# Shaping a minibinder to a helical patch on an Fe2OG dioxygenase

The target is an Fe2OG dioxygenase domain-containing protein, and the sequence used here may represent just one domain of it.

Target sequence: MLLATRFAGATRHPSPLVELWSMPGFLDPGECDILMRYIDANRRPSQIAYGAADARTSETCAFDPAAPVVQLLDLRLSLLLGIAPTLGEPIQGQRYGQGQEYRLHHDYFEPHHPDAGTHASRCGNRTWTAMIYLNEPEEGGETHFAYLEEAFIPRQGTILCWNNIGADGRANRYTLHAGRPVTRGSKYIVTKWYRERDWAGTSPAAGAPRPARRHSGKRRR

The starting binder, a helical miniprotein of 66 residues: DVEEKIRQLLEVLRRNPDLSPEEQVSAVLGIFKTEEEIREFGRRYEREFGRDYDFIEEALRRLARR

Computed backbone of the complex, before any changes:
Amino acid sequence: MLLATRFAGATRHPSPLVELWSMPGFLDPGECDILMRYIDANRRPSQIAYGAADARTSETCAFDPAAPVVQLLDLRLSLLLGIAPTLGEPIQGQRYGQGQEYRLHHDYFEPHHPDAGTHASRCGNRTWTAMIYLNEPEEGGETHFAYLEEAFIPRQGTILCWNNIGADGRANRYTLHAGRPVTRGSKYIVTKWYRERDWAGTSPAAGAPRPARRHSGKRRR
Amino acid sequence: DVEEKIRQLLEVLRRNPDLSPEEQVSAVLGIFKTEEEIREFGRRYEREFGRDYDFIEEALRRLARR
């Protein structure tokens, strides 16, 4: 738990199962347009950490952490969630065209999955997700949380944030969610996944990797 | 706190001198919520960079229309 300044101006979903925060207008339309153009210029077919290859059919853009628009977005997210930008993966942008989706999944790495250790070994598991809608598809593209029986309709500039790891330090299975198929138009989002430990120096896309420092005990809050 | 927001935005602007006016206005409006905060940021910006009142004034104009 952080001080009362976390999620200032955001609304918490009433369910006790997930700490799910939302804020309309986190980004204005101009900011969203800039980010969508960035995604269009740099997007590639999405990959998933493990599971069925067709579970995620979108296209992904790995944002350059040095780009000014990305630094500003990381600052905005850090101010909202109270988590340093380096405690997270580089921001990703995604585009879903007609018929594209992301089937039901958790953002955290499954504790007992054979491949989960590889993904979690350097920086730990994913603690929080911040996801921002950059536009509104003509039809479809809802974010559906299965255990909340809630589907969030994409609204340009709205951010959703949720806790992949519960207060007890365990993976929060109630964060099971999907990006429903886009049936008309396209959907653009950005996603920031926060980790238990610093990402800096572990991403090949951000430059030469630097050794991650294992200092969870020294970095206590 | 407002002082910490000011310091962090100034640091990003210092590292990125080629940001467009629109990017600067959007950043100010996304971080600060009141006219007082924006004016305080503007004074700090002027002291440090010695220039550019245009994006601060534009941010204030847009805030007033909200």
């Amino acid at each position: 738990m952080l001080l009362a300044t976390r999620f200032a101006g955001a609304t918490r979903h009433p369910s006790p199962l997930v700490e799910l925060w939302s804020m309309p207008g986190f980004l204005d339309p101009g900011e969203c347009d800039i980010l969508m153009r960035y995604i269009d210029a740099n997007r590639r077919p999405s990959q998933i950490a493990y599971g069925a290859a067709d579970a995620r059919t979108s296209e992904t853009c790995a944002f350059d952490p040095a780009a000014p628009v990305v630094q500003l977005l990381d600052l905005r997210l850090s101010l909202l969630l109270g988590i340093a930008p380096t405690l997270g993966e580089p921001i990703q942008g995604q585009r879903y065209g007609q018929g594209q989706e992301y089937r039901l999944h958790h953002d955290y790495f499954e504790p007992h999955h054979p491949d989960a250790g590889t993904h979690a070994s350097r920086c730990g598991n994913r603690t929080w997700t911040a996801m921002i809608y950059l536009n509104e598809p003509e039809e479809g593209g809802e974010t559906h949380f299965a255990y909340l029986e809630e589907a969030f309709i994409p609204r340009q500039g709205t951010i959703l944030c949720w806790n992949n790891i519960g207060a007890d330090g365990r993976a929060n299975r109630y964060t099971l969610h999907a990006g429903r198929p886009v049936t008309r138009g396209s959907k653009y989002i950005v996603t920031k996944w926060y980790r238990e430990r610093d990402w800096a120096g572990t991403s090949p896309a951000a430059g030469a990797p630097r050794p991650a420092r294992r200092h969870s005990g020294k970095r206590r809050r | 706190d407002v002082e910490e927001k000011i310091r962090q935005l100034l640091e990003v602007l210092r590292r990125n001198p080629d940001l467009s006016p629109e990017e600067q206005v959007s950043a100010v409006l996304g971080i600060f919520k009141t006219e007082e905060e924006i004016r305080e940021f503007g004074r700090r910006y002027e002291r440090e960079f010695g220039r550019d009142y245009d994006f601060i004034e534009e941010a204030l104009r847009r805030l007033a229309r909200r």

The site on the target is mostly helical. Ile34, Pro68, Val69, Leu72, Leu75 and Leu79 supply nonpolar surface, while Glu31, Gln71, Arg76 and the loop residue Asp28 offer polar groups. The binder approaches with its first two helices and the loop between them.

All structures and binding outcomes here are computational estimates, and none has been measured. Every mutation is in the binder, and each mutant is built on the running best and compared with it.

## 1. L9A, V12K and R15M

All three positions lie in the binder's first helix. Leu9 rests against target Leu75, Val12 against target Leu72, and Arg15 only grazes target Gln71.

In our computational screen, these mutations are predicted to weaken binding greatly. No reliable binding pose emerges. Shortening one nonpolar side chain and charging another probably spoils the fit against the target's leucines. The starting design remains the running best.

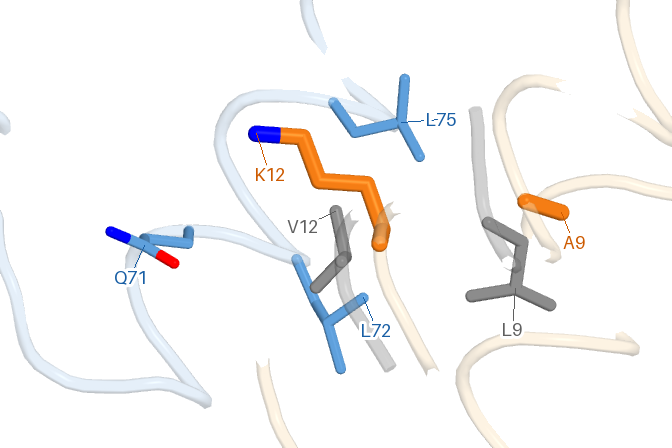
V12K and L9A near target Gln71, Leu72 and Leu75, with old side chains gray, new ones orange and target residues blue. Here and below, any dashes link polar atoms that lie close in one sampled model; the text counts only contacts that most of the models share.

## 2. Q8R, L13F and R65E

Gln8, in the first helix, lies against target Leu75. Neither Leu13 in the same helix nor Arg65 in the fourth makes a lasting contact with the target.

Here the mutations raise predicted binding. Arg8 keeps the Leu75 contact and adds a hydrogen bond to target Ser78, although binder Leu19 slips off target Leu72. Phe13 and Glu65 stay out of the interface. Arginine's reach may help, but indirect effects of the other two cannot be excluded. This mutant becomes the running best.

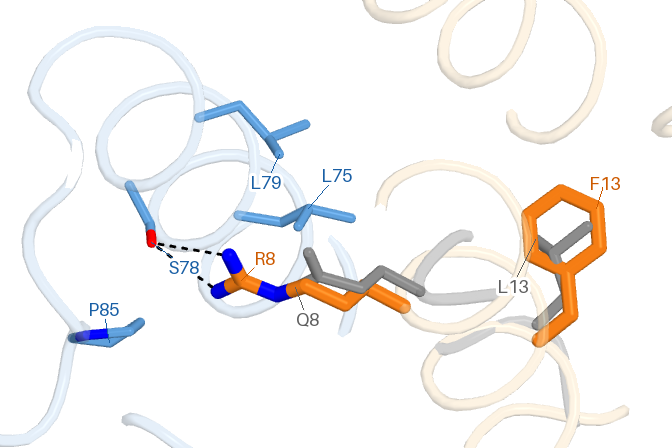
Q8R and L13F, shown with target Leu75, Ser78, Leu79 and Pro85.

## 3. R8Q, R15N and L19F

Arg8 contacts target Leu75 and Ser78, Arg15 brushes target Gln71, and Leu19, in the binder's connecting loop, sits against target Pro68.

Our model suggests that this combination severely hinders recognition of the target. Gln8 retains Leu75 but loses the Ser78 bond, Asn15 still grazes Gln71, and Phe19 reaches both Pro68 and Leu72. Binder Lys33 now lies near target Arg76, bringing positive charges together. That repulsion may contribute, though the contacts do not clearly explain so large a loss. The mutant is set aside.

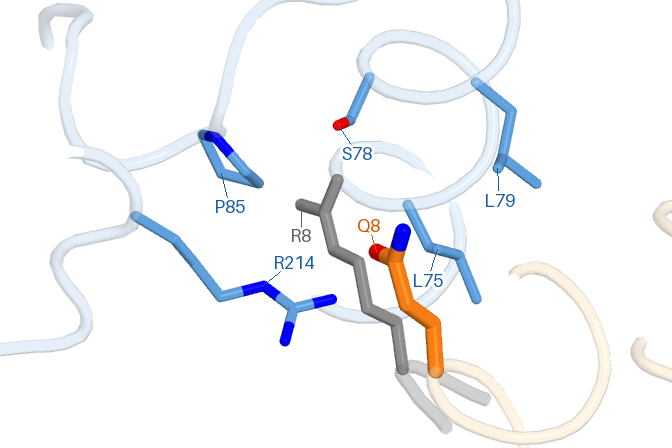
R8Q, shown with target Leu75, Ser78, Leu79, Pro85 and Arg214.

## 4. K5A, R8Q and E23L

In the first helix, Lys5 leans on target Leu79, and Arg8 contacts target Leu75 and Ser78. Glu23, in the second helix, has no stable partner on the target.

The predicted result for this mutant is that binding improves greatly. Leu23 nestles against target Ile34, Val69 and Leu72, while Ala5 and Gln8 keep the contacts with Leu79 and Leu75. Replacing a carboxylate with a hydrocarbon beside this nonpolar cluster is the likeliest explanation, though it is not tested alone. The Ser78 bond appears dispensable. All three mutations enter the running best.

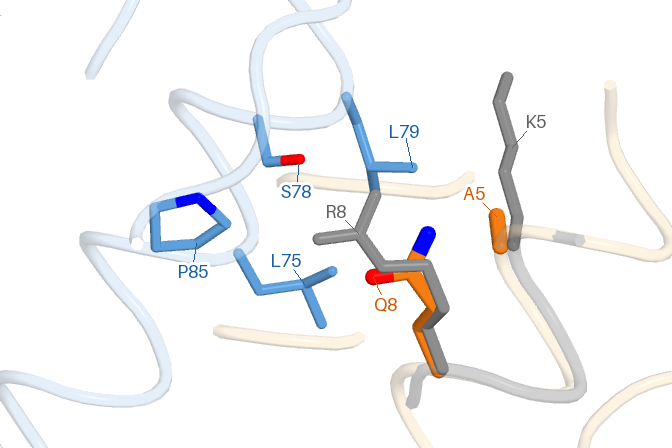
R8Q and K5A, shown with target Leu75, Ser78, Leu79 and Pro85.

## 5. L10I, L19E and S26A

Leu10, in the first helix, has no regular target contact. Leu19 now rests on target Leu72, and Ser26, in the second helix, on target Glu31.

For this mutant, the computed affinity declines steeply. Glu19 contacts Pro68 instead of Leu72, Ala26 stays against Glu31, and Ile10 remains uninvolved. A charged side chain at 19 is plausibly a poor cover for the nonpolar patch. The running best stands.

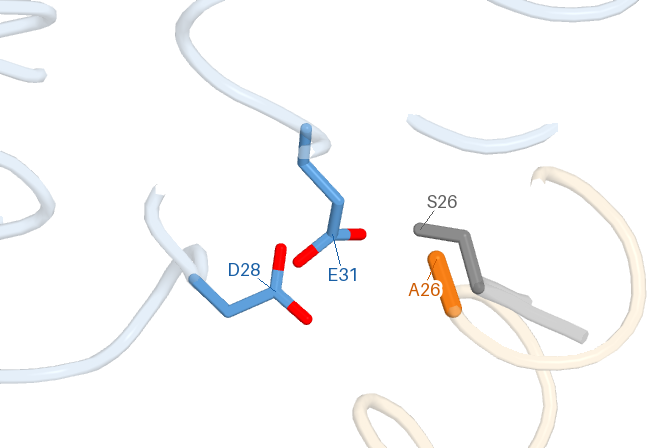
S26A beside target Asp28 and Glu31.

## 6. A5R, Q8A, V12L and L23E

Ala5, Gln8 and Val12 meet target Leu79, Leu75 and Leu72, respectively. Leu23 fills the space by target Ile34, Val69 and Leu72.

Our screen predicts much weaker binding. Arg5 and Ala8 keep their partners, Leu12 spreads across Gln71 and Leu72, and binder Ile31 gains Leu72. However, Glu23 merely skims target Pro68, and binder Leu9 loses Leu75. Vacating the cluster around position 23 probably outweighs the added contacts. None of these mutations is kept.

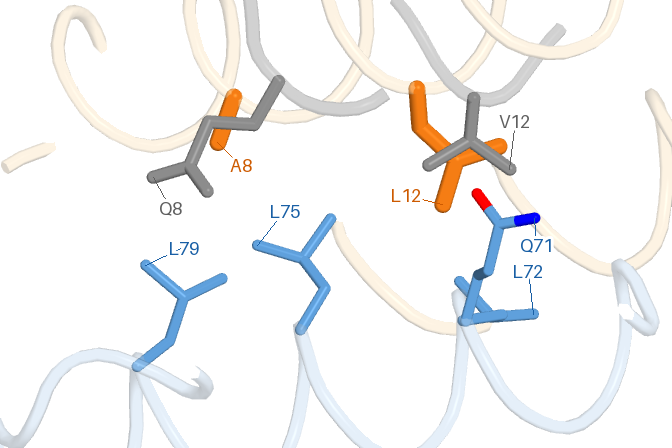
V12L and Q8A, shown with target Gln71, Leu72, Leu75 and Leu79.

## 7. L19Y, L23S and A27R

Leu19, Leu23 and the second-helix residue Ala27 converge on target Leu72, with Leu23 also reaching target Ile34 and Val69.

Here the mutations lower predicted binding sharply. The model cannot place the binder with confidence. Serine likely covers too little nonpolar surface, while tyrosine and arginine may crowd Leu72 with bulky, polar-tipped groups. The running best is unchanged.

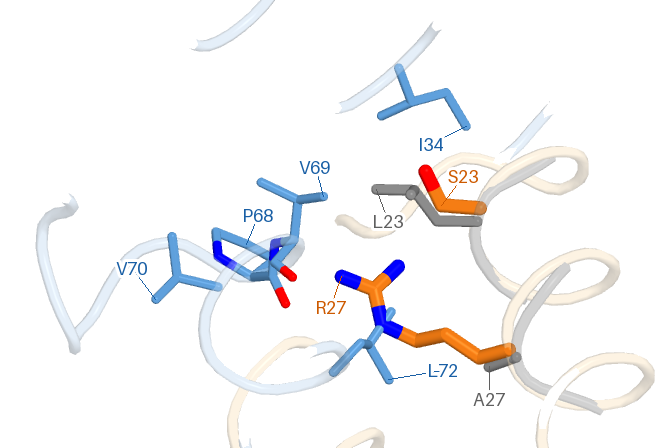
L23S and A27R, overlaid on the earlier design's pose, with target Ile34, Pro68, Val69, Val70 and Leu72.

## 8. L9V, V12A and L23F

Leu9 and Val12 lie against target Leu75 and Leu72, and Leu23 against target Ile34, Val69 and Leu72.

Our model suggests that these mutations strongly impair recognition, leaving no dependable pose. Every replacement is nonpolar, so shape seems to matter as well as hydrophobicity: two side chains shrink while the third becomes a rigid ring. The mutant is dropped.

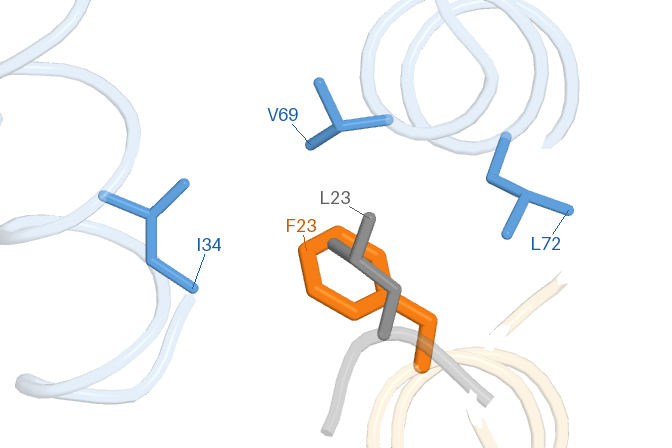
L23F beside target Ile34, Val69 and Leu72.

## 9. Q8R, R15V, L23A and A27L

Gln8 touches target Leu75, and Arg15 now donates a hydrogen bond to target Gln71. Leu23 occupies its nonpolar cluster, and Ala27 adjoins target Leu72.

The takeaway from the calculation is that binding deteriorates badly. The binder's placement becomes uncertain. Arg8 was accommodated in mutant 2, so suspicion falls more on the shortened side chain at 23, the loss of a hydrogen-bond donor at 15 and the extra bulk at 27. The running best is retained.

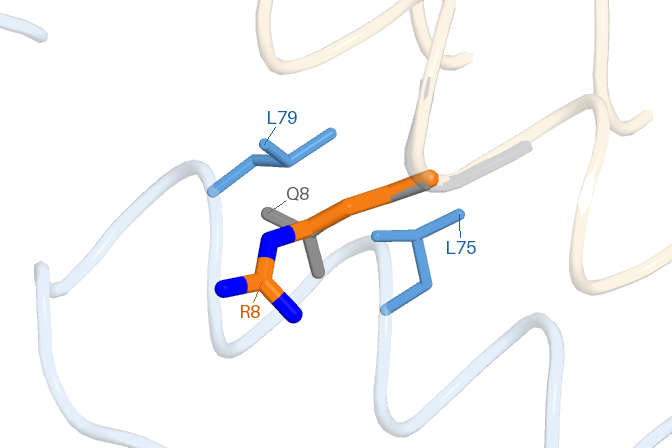
Q8R, overlaid on the earlier design's pose, with target Leu75 and Leu79.

## 10. D1E, L9Q, G30A and I31A

Asp1, at the binder's tip, has no lasting target contact, whereas Leu9 meets target Leu75. In the second helix, the Gly30 backbone hydrogen-bonds to target Arg76, and Ile31 spans target Leu75, Arg76 and Leu79.

For this mutant, the predicted affinity falls a long way. No convincing complex forms in the model. Making position 9 polar while trimming position 31 probably uncovers Leu75 from both helices at once. These mutations are discarded.

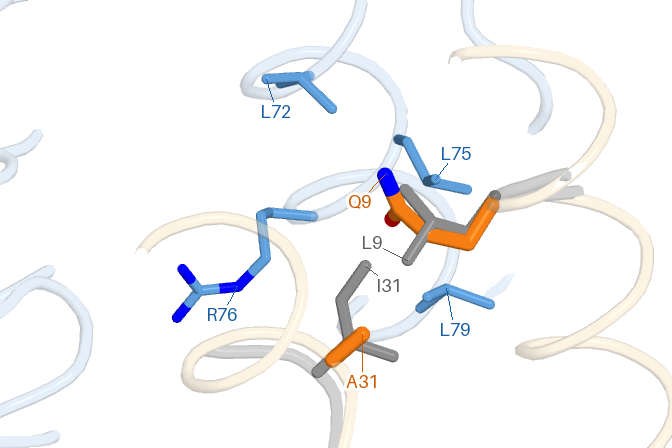
I31A and L9Q, overlaid on the earlier design's pose, with target Leu72, Leu75, Arg76 and Leu79.

## 11. E11A, Q24M, A27N and R47E

Ala27 sits against target Leu72. Glu11, Gln24 and Arg47, in the first, second and third helices, have no consistent target contacts.

In our screen, these mutations are predicted to strengthen binding. Asn27 preserves the Leu72 contact and adds a hydrogen bond to target Arg76, while the other new residues make no steady contact. A compact amide seems suited to this border between nonpolar and charged surface, although the credit may be shared. This mutant becomes the running best.

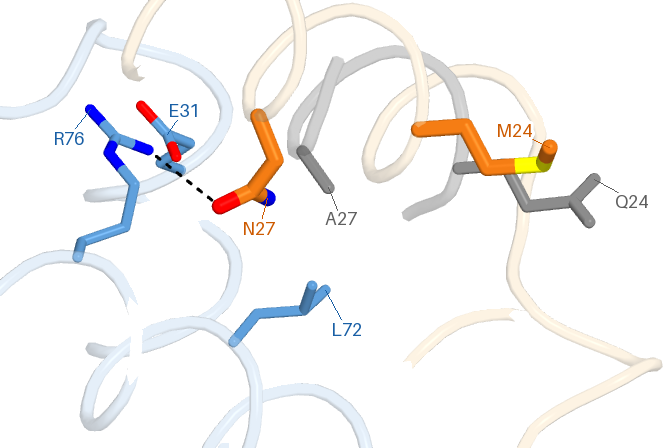
A27N and Q24M, shown with target Glu31, Leu72 and Arg76.

## 12. L9K, V12I, N16D and S26K

Leu9 and Val12 cover target Leu75 and Leu72. The loop residue Asn16 lies on target Pro68 and hydrogen-bonds to target Gln71. Ser26 touches target Glu31 and now hydrogen-bonds to target Asp28.

Here the mutations greatly lower expected binding, and no trustworthy pose remains. Lysine at 9 would put a charge against a leucine, and aspartate at 16 lacks asparagine's side-chain hydrogen-bond donor. Either could contribute. The running best stays.

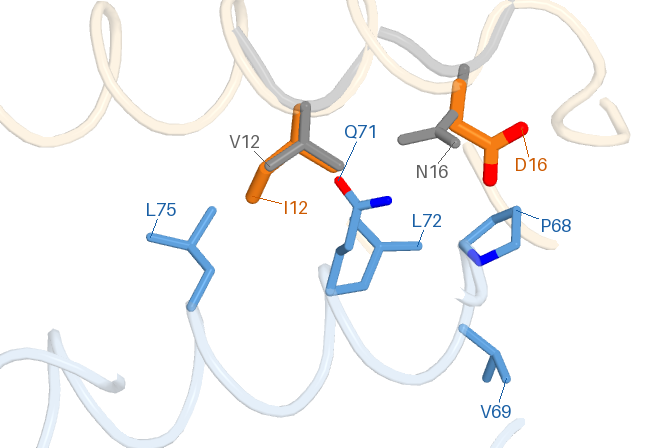
N16D and V12I, overlaid on the earlier design's pose, with target Pro68, Val69, Gln71, Leu72 and Leu75.

## 13. F13L, R15S, N16V and I31W

Phe13 lightly brushes target Leu72. Arg15 and Asn16 both hydrogen-bond to target Gln71, with Asn16 also touching target Pro68. Ile31 lies across target Leu75, Arg76 and Leu79.

Our model suggests that recognition suffers heavily. The complex has no well-defined arrangement. Serine may be too short to reach Gln71, valine's side chain cannot hydrogen-bond, and tryptophan may overfill the space at 31. The mutant is not pursued.

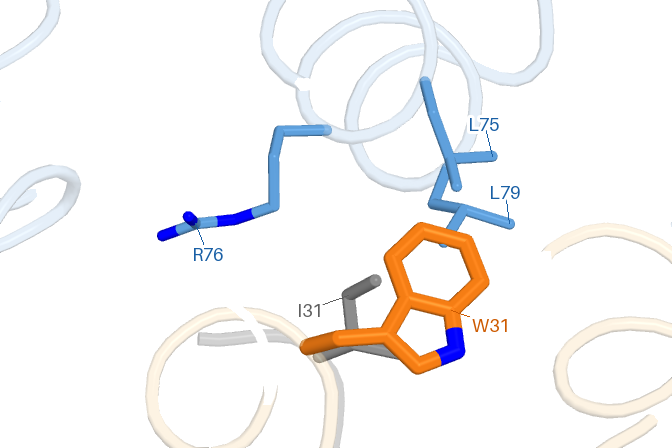
I31W, overlaid on the earlier design's pose, with target Leu75, Arg76 and Leu79.

## 14. D1Y, L9K and L19A

Asp1 has no steady partner on the target, while Leu9 and Leu19 rest on target Leu75 and Leu72.

The modelled outcome is that binding deteriorates markedly, again without a reliable pose. Both leucine contacts are probably compromised, one by charge and the other by shortening. Every mutant so far that replaces Leu9 has lost its pose, though always with other changes present. The running best holds.

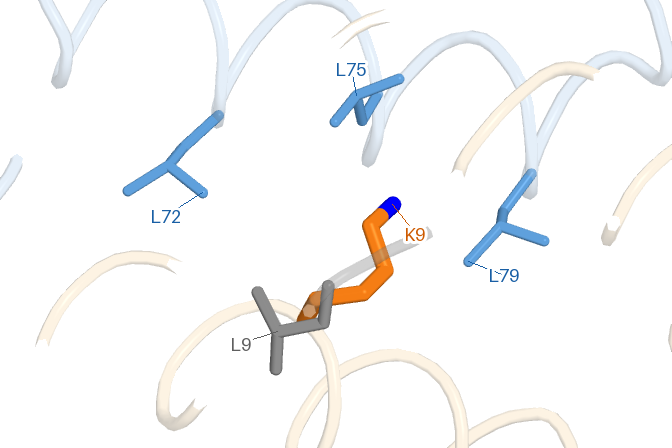
L9K beside target Leu72, Leu75 and Leu79.

## 15. F13L, S26K and N27F

Phe13 grazes target Leu72. Ser26 bonds to target Asp28 and touches target Glu31, while Asn27 touches Leu72 and bonds to target Arg76.

For this mutant, the computed affinity declines sharply. Lys26 forms a salt bridge with Asp28, and Phe27 lies against Leu72 and Arg76 without the hydrogen bond. Leu13 makes no steady contact, and binder Leu23 loses target Ile34. The larger side chains may shift the second helix, at a cost that an exposed salt bridge cannot repay. The mutations are left behind.

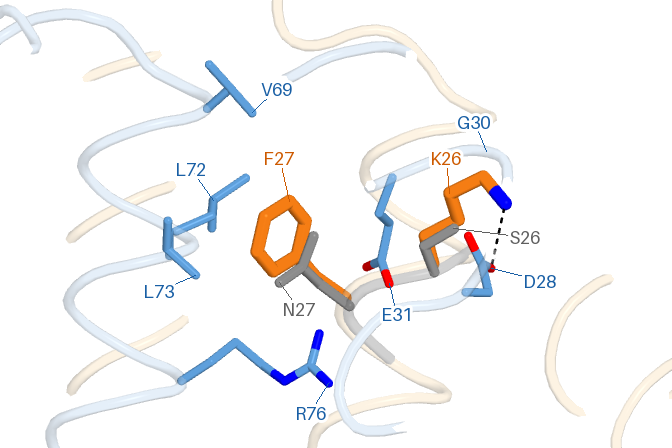
N27F and S26K, shown with target Asp28, Gly30, Glu31, Val69, Leu72, Leu73 and Arg76.

## 16. A11E, S26A and N27A

Ala11 has no regular target contact. Ser26 and Asn27 hydrogen-bond to target Asp28 and Arg76, and rest against target Glu31 and Leu72, respectively.

Our screen predicts that these mutations weaken binding. Both alanines keep their packing partners but lose the hydrogen bonds, and Glu11 makes no lasting contact. Binder Arg15 also releases target Gln71, while the binder's Gly30 backbone picks up Arg76. The more moderate loss suggests that these polar links refine an interface held mainly by nonpolar packing. The running best is kept.

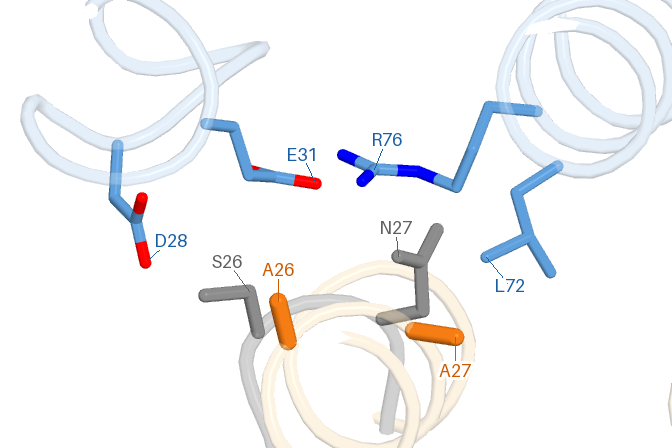
S26A and N27A, shown with target Asp28, Glu31, Leu72 and Arg76.

## What this target wants from a binder

The best design overall is mutant 11, which has a confidently modelled interface and is predicted to bind far better than the start. It carries K5A, E11A, L13F, E23L, Q24M, A27N, R47E and R65E.

Its sequence: DVEEAIRQLLAVFRRNPDLSPELMVSNVLGIFKTEEEIREFGRRYEEEFGRDYDFIEEALRRLAER

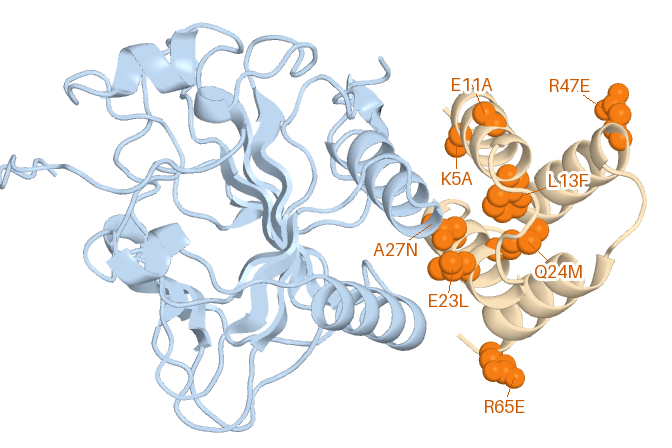
The whole final complex, with the target pale blue, the binder pale orange and side chains that differ from the start as orange spheres.

Because mutations always come in groups, preferences at single positions are inferences. The predictions favor a closely fitted aliphatic core. Binder Leu23 sits against target Ile34, Val69 and Leu72, and binder Val12 and Leu19 also cover Leu72. Binder Leu9 and Ile31 meet target Leu75, with Ile31 extending to Arg76 and Leu79. Positions 5 and 8 appear more tolerant, with alanine and glutamine serving well.

Around this core, the predictions favor hydrogen-bonding side chains: binder Arg15 and Asn16 for target Gln71, binder Ser26 for target Asp28, and binder Asn27 for target Arg76. They disfavor charging or shortening the core residues, swapping them for aromatic rings, and placing bulky side chains at 26 or 27. An added contact seems worthwhile only when the packing over the target's leucines survives.